The starting design is a 71-residue minibinder that meets its target, the tRNA threonylcarbamoyladenosine biosynthesis protein TsaE from a Pseudobdellovibrionaceae bacterium, through its N-terminal loop and third helix. All structures and binding outcomes described here are computed predictions, not measurements.

Target sequence: MNLIFSLELSKLQDLSQVVNLMKPFLKPRTLILLDGELGAGKTTLTRELLKSCGYDHATSPTYALHHHYDLTLDSENLNVEHLDLYRLENEDQIESSGFWDLFQSRPQSLILVEWADRVSIDQWPLDWKRYRIKITKNEIDRTYQFYNF

Starting design: RIRLELPEELYKDNPAEAEEAEDAIEKADKIPGSGGETSSEELAPYLSEIAKLIVSILDRSEEEEEEKRLR

Structure prediction before any mutation:
């Protein structure tokens, strides 16, 4: 896993700075894992990424496993699949959910996965671009570390 | 204020891109109120430049690794 950038923001910073750095990576056939402890800001970052692609709806907390979005970035269509693995406790539950089928049925999508540490890093499909954003929250700052793997 | 760090391993073989990225970071640090909402619009061009440099480096690195495997 290779670090691409590390960005530290104070609590008063807005997330557009992280989004601006991530924007060129929001492409078809791309996987981005969002990693962090509960309350670190994974869902908030996901929402801001979707807004940057033209999604402008108020969002409820996601209890569903999977959401699909037909969006636009830089005047091009971008299909986004957002998945949250929090409630899938093991690999058998993940397999039964049909999660892995997305890589075949949605081969040109941007796939965003929260709680991806449910899956061993070596199980992700190698024929996709693969990135991970790790969010670490401390008392005064959040640190965003972006990796390829 | 932002604290953006780019790892040495990423840039050691790309000195021109490293210099451009460091210049963009220095300019971004000089924007008044860079931690506020107004500053995010003023920061966007510099962060976009940095992100494009990163993508260029990553694409070049992937091409070099593919060429090594084909030899």

The binder's loop runs along a target strand, with backbone hydrogen bonds from R3 to target E8 and from E5 to target S6. Binder L4, P7 and L10 pack on the strand's nonpolar side chains. Helix 3 lays L43, L47, I50, A51, I54, V55 and L58 across a helical surface formed by target Q17, N20, L21, P24 and F25, reaching target I4 as well. Each variant is compared with the working design, the best found up to that point. Substitutions always refer to the binder.

L4A/L6I alters the N-terminal loop, where L4 packs on target F5 and L7 and L6 only grazes target I4 and F5. The variant scores below the starting design. No reliable binding mode emerges. Alanine probably leaves the strand's nonpolar side chains poorly covered, although the two substitutions cannot be separated.

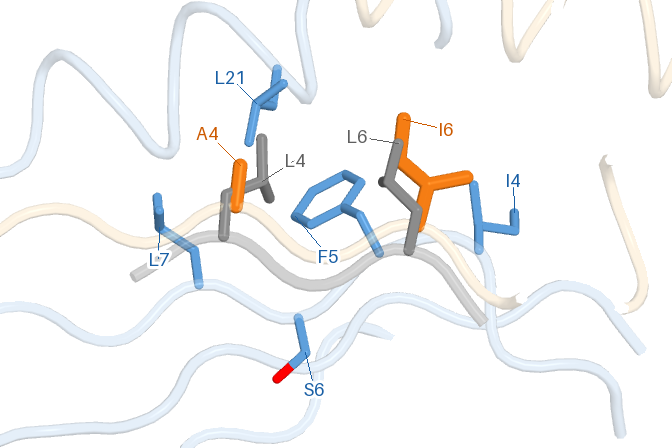
L4A/L6I beside target I4, F5, S6, L7 and L21, with old side chains in gray, new ones in orange and target residues in blue. Dashes in these pictures mark polar contacts in a single prediction; the description keeps to bonds found in a majority of the models.

L47T replaces a helix 3 leucine that rests on target Q17, N20 and L21. It is predicted to be deleterious, and the binder is no longer placed with confidence. Threonine is short, polar and less suited to a helix, so it may fail to reach and cover target L21.

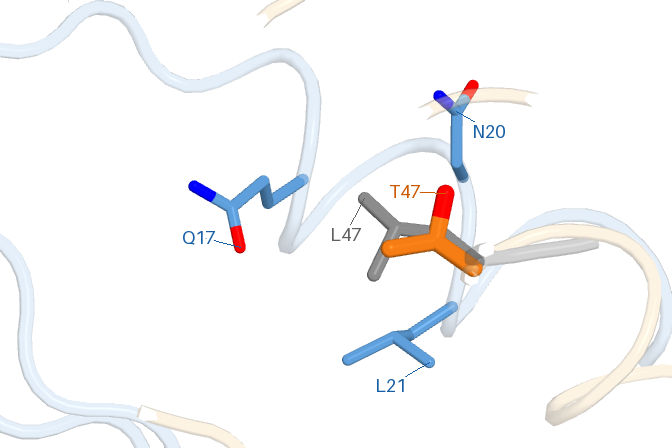
L47T with target Q17, N20 and L21.

I54L exchanges isomers at a helix 3 position that packs on target I4 and F25. The modelled interaction gets much stronger, and this becomes the working design. L54 packs on target I4, while its packing on F25 and that of binder I50 on target L21 drop away. The contacts therefore do not explain the gain. Moving the branch away from the backbone may let the side chain sit more comfortably in the helix.

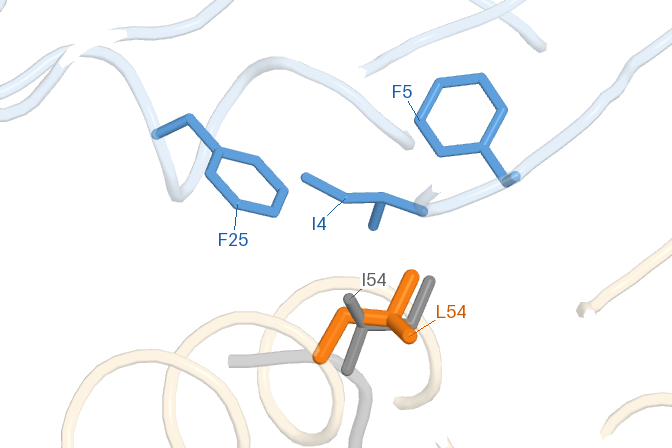
I54L with target I4, F5 and F25.

S48K/A51R puts long cationic side chains on helix 3, where S48 lightly brushes target N20 and P24 and A51 packs on target L21 and P24. The pair scores far below the working design and yields no dependable pose. Arginine plausibly cannot fit where a methyl group met a nonpolar surface, but the lysine may also contribute.

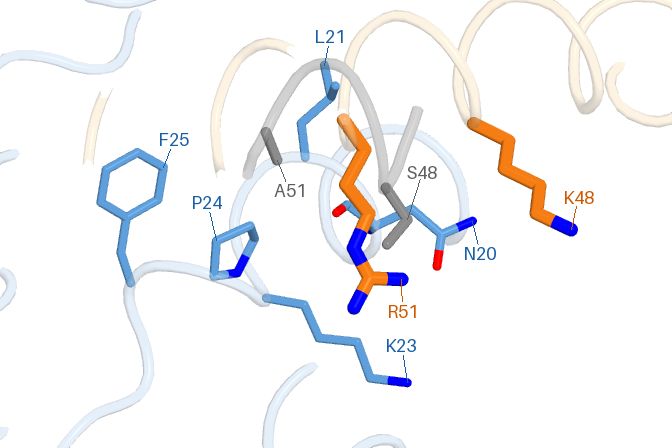
S48K/A51R with target N20, L21, K23, P24 and F25.

A44L enlarges a helix 3 residue that makes only marginal contact with target N20. The variant is predicted to bind much worse, and its position on the target is uncertain. A bulky nonpolar group may be poorly accommodated beside this polar part of the target helix.

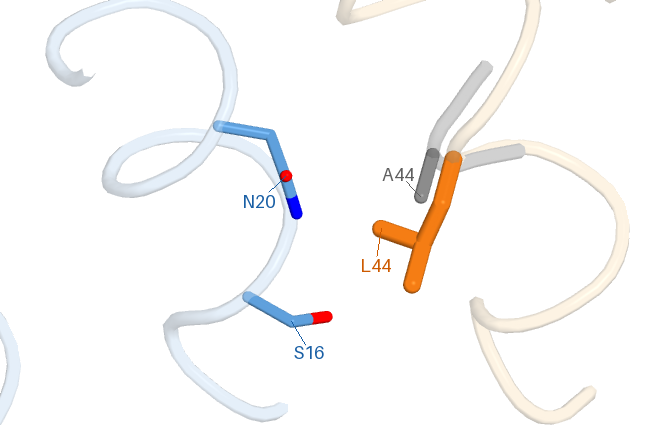
A44L with target S16 and N20.

L43F introduces an aromatic ring where leucine packs on target Q17, early in helix 3. The result is greatly inferior by the score. Without a credible pose the cause is unclear, though the rigid ring may be too large for the space against the glutamine.

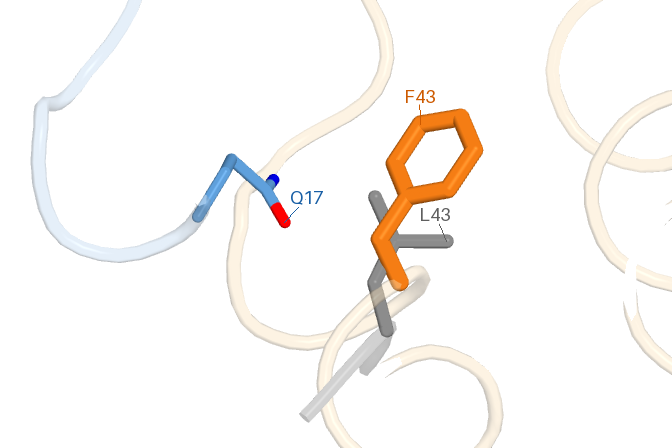
L43F with target Q17.

A44G/I50L changes two helix 3 residues at the margin of contact, A44 near target N20 and I50 near target L21. The modelled interaction gets much weaker. G44 skims target Q17 and N20, and L50 holds no lasting contact. Farther away, binder R3 loses its packing on target E8 and its salt bridge to D141, and binder L4 loses target F5. Glycine could loosen the helix, or leucine could shift its seating, and either might disturb the loop.

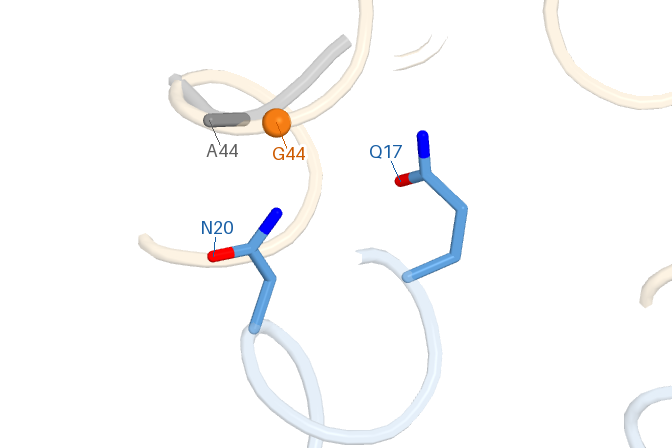
A44G with target Q17 and N20.

S39P places proline in the loop before helix 3, where serine barely reaches target D14. It is predicted to be neutral and is not retained. Proline lies loosely near target D14 and S16, suggesting that this peripheral site tolerates a stiffer backbone without profiting from it.

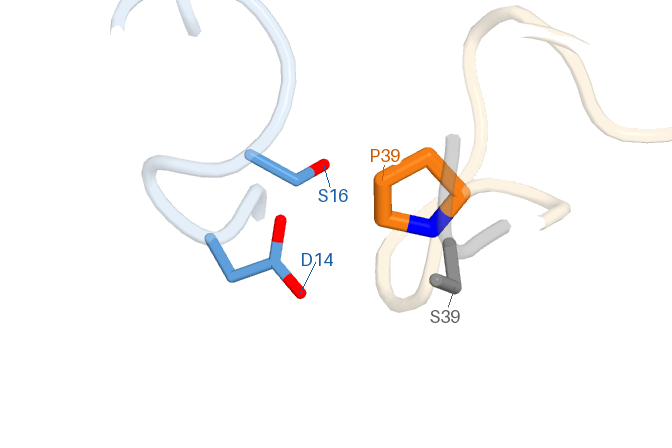
S39P with target D14 and S16.

G35S adds a small side chain in the same loop, at a glycine that just touches target Q13. The variant scores level with the working design, which keeps its glycine. Serine makes the same faint contact, probably too far from the target for its hydroxyl to matter.

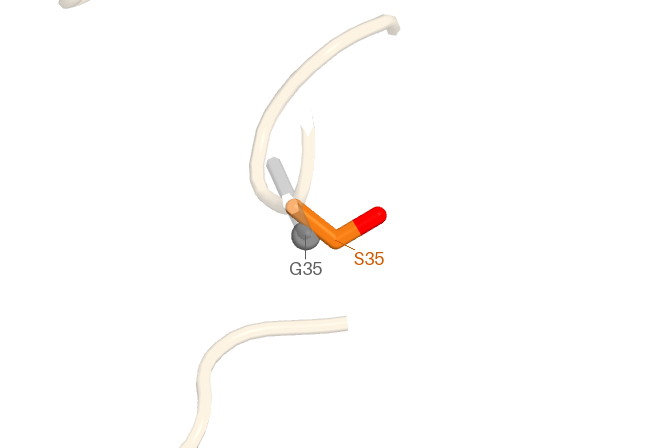
G35S, with no target residue close enough to be drawn.

L4V shortens the loop leucine that, in the working design, packs on target F5, L7 and L21. Predicted binding is much worse, with no well-defined pose. Valine is nonpolar and favors extended backbones, so the likely shortfall is reach: leucine spans the target's strand and helix. The earlier alanine-containing variant fits this reading.

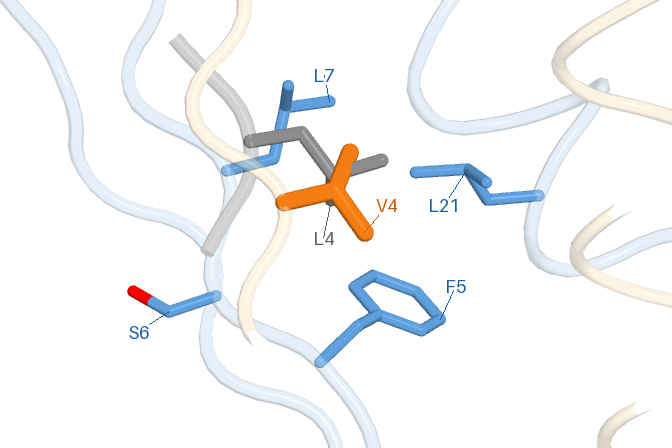
L4V with target F5, S6, L7 and L21.

E5N removes a charge from the loop residue whose backbone pairs with target S6. The score is essentially unchanged, and E5 stays. Asparagine keeps the backbone hydrogen bond, and binder I50 regains packing on target L21. A contact made through the main chain presumably depends little on the side chain.

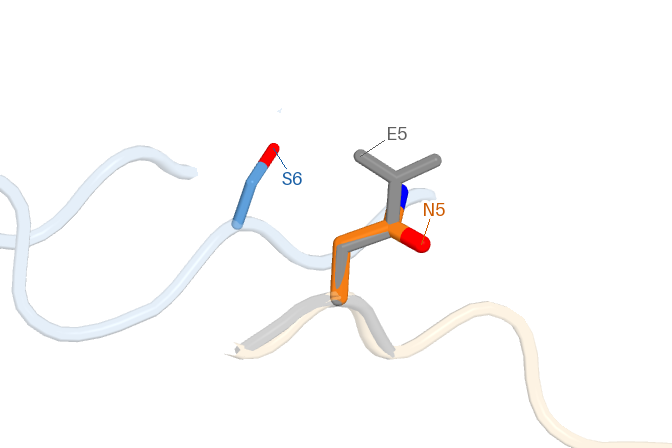
E5N with target S6.

L58V trims a residue late in helix 3 that packs on target I4 and F25. The variant is superior by the score and is carried forward with I54L. V58 packs on target I4 and N148. Elsewhere, binder I50 gains target L21, L54 gains target F5, and E62 forms a hydrogen bond to target N148, while K52 loses target P24. The smaller side chain may let the helix settle closer to the target's strands.

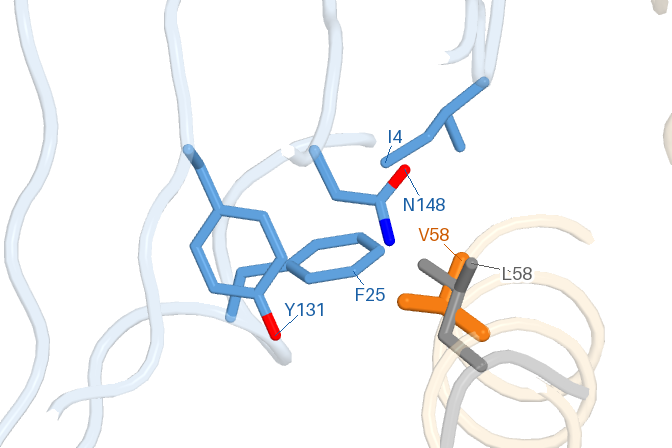
L58V with target I4, F25, Y131 and N148.

L54Q puts an amide in place of the leucine now packed on target I4, F5 and F25. The modelled interaction holds steady, and leucine is kept. Glutamine packs on the same residues and adds a hydrogen bond to the backbone of target I4, which may offset the cost of burying a polar group. Like leucine, and unlike the original isoleucine, it has no branch next to the backbone.

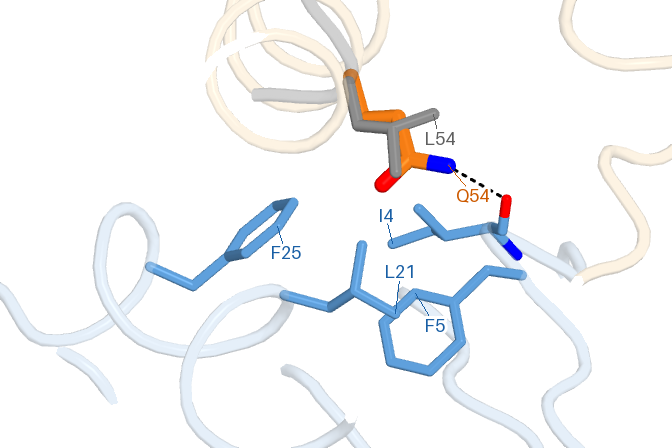
L54Q with target I4, F5, L21 and F25.

L10W/L43N alters L10 in helix 1, which packs on target I4, and L43 in helix 3, which packs on target Q17. Together they are predicted to be strongly deleterious. Tryptophan still packs on I4, but asparagine hardly reaches Q17, and binder S40 gains a hydrogen bond to target S16. Lost packing at position 43 is a plausible cause, although strain from the tryptophan cannot be excluded.

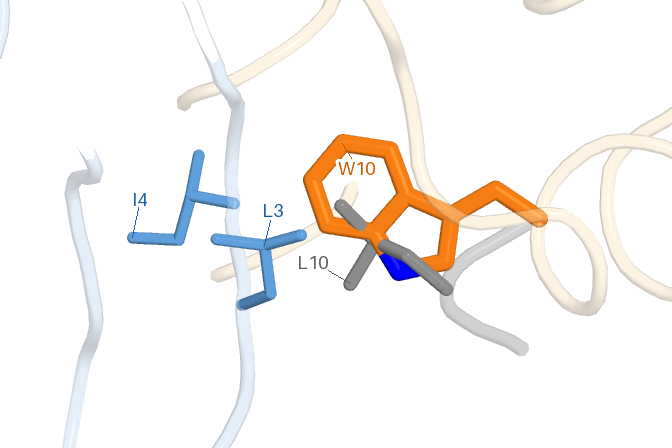
L10W with target L3 and I4.

L47F/A51G changes residues one turn apart in helix 3, with L47 on target Q17, N20 and L21 and A51 on target L21 and P24. The pair scores above the working design and joins I54L and L58V. F47 packs on target Q17 and L21, G51 lies in light contact with target N20, L21, P24 and F25, and binder K52 recovers target P24. Glycine may make room for the ring or allow a closer approach, but neither substitution is tested alone.

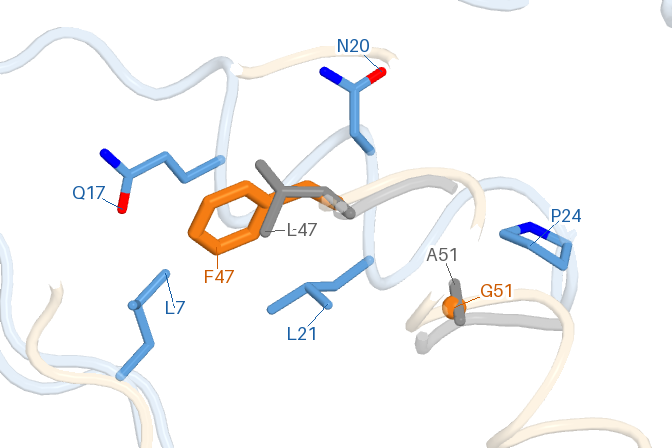
L47F/A51G with target L7, Q17, N20, L21 and P24.

P7V replaces the loop proline that packs on target L3 and I4. The variant is predicted to bind worse. Valine retains L3 but loses I4, suggesting that proline's ring both supplies packing and holds the loop in a suitable shape.

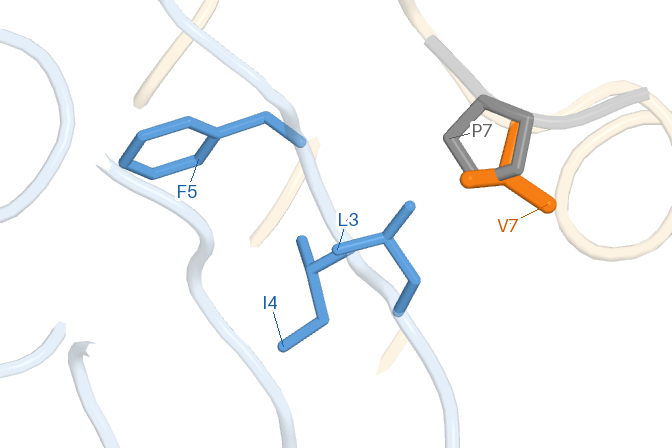
P7V with target L3, I4 and F5.

L10N/V55E makes two nonpolar residues polar: L10, on target I4, and V55, on target P24 and F25. The variant is inferior by the score. N10 hydrogen bonds to the backbone of target L3, and E55 keeps its packing while forming a salt bridge with target K27. Binder R1, I2 and Y11 gain contacts along the target strand, but R3 loses target D141, K52 loses target P24 and L54 loses target F25. The new contacts may not repay the lost packing and the cost of shedding water, though the share of each substitution is unknown.

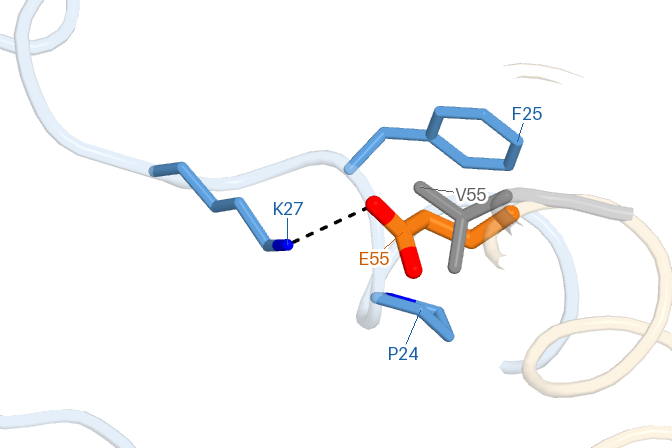
V55E with target P24, F25 and K27.

F47M swaps the ring lying on target Q17 and L21 for a flexible chain. The variant scores about the same, so phenylalanine remains. Methionine packs on target Q17, N20 and L21. Taken with L47T, this suggests that the site needs nonpolar bulk and length more than aromaticity.

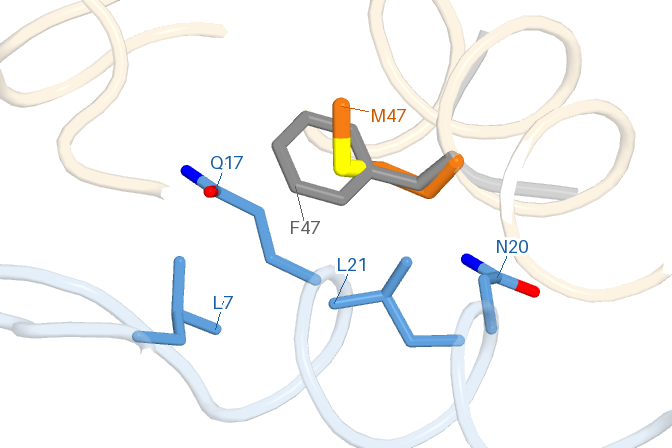
F47M with target L7, Q17, N20 and L21.

A44N adds an amide to the alanine at the edge of target N20. Its predicted effect is neutral, and it is not adopted. Asparagine packs on and hydrogen bonds to N20, while binder V58 picks up target F25. A polar partner appears to suit this site better than leucine did in an earlier background, but an exposed hydrogen bond may merely replace one with water.

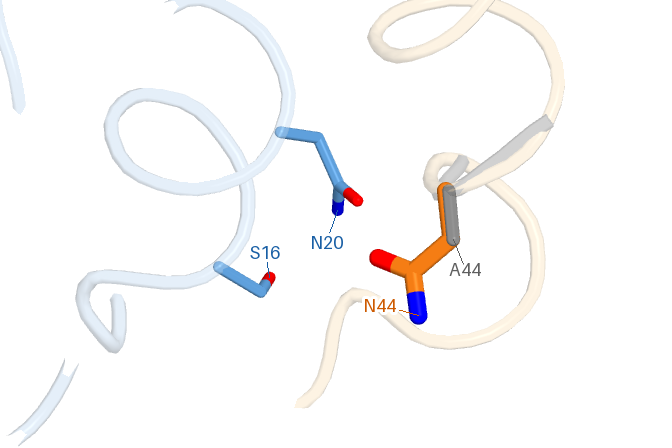
A44N with target S16 and N20.

The best design overall carries L47F/A51G/I54L/L58V. It scores far above the starting design, and its interface is predicted with confidence.

Final design: RIRLELPEELYKDNPAEAEEAEDAIEKADKIPGSGGETSSEELAPYFSEIGKLLVSIVDRSEEEEEEKRLR

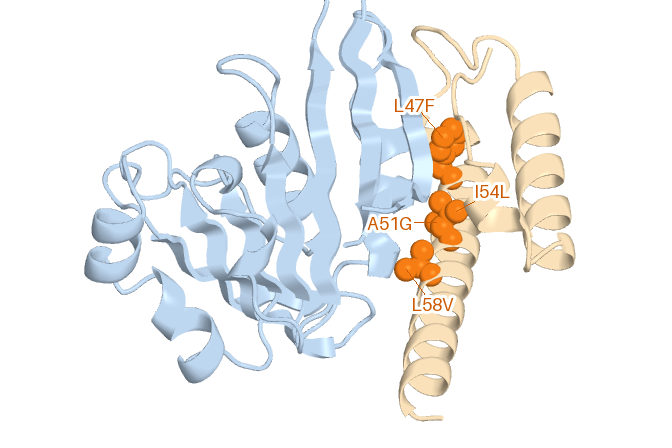
The final complex, with the target in pale blue, the binder in pale orange and side chains that differ from the start as orange spheres.

The predictions favor a binder that pairs with the target's N-terminal strand and covers the nonpolar surface around target I4, F5, L7, L21 and F25. In the loop, they favor leucine at binder position 4 and proline at 7, with valine inferior at both, while position 5 contributes through its backbone. On helix 3, they favor leucine at 43, a large nonpolar side chain at 47, and a very small residue at 51, with glycine tested only alongside F47 or M47. Position 54 does best with leucine, which glutamine can match, and position 58 prefers valine to leucine. Around this core, binder R3 forms salt bridges with target E8 and D141, D59 with target K27 and K129, and E62 with target K129, although none is tested directly.

The substitutions to avoid, by these predictions, are those that shorten the side chains at 4 or 47 or place phenylalanine at 43 or leucine at 44. Long cationic residues at 48 and 51, polar residues at 10 and 55, A44G/I50L and L10W/L43N are also disfavored, each on the evidence of a pair. Added hydrogen bonds and salt bridges do not by themselves improve predicted binding here, and the gains come from refitting the nonpolar face of helix 3.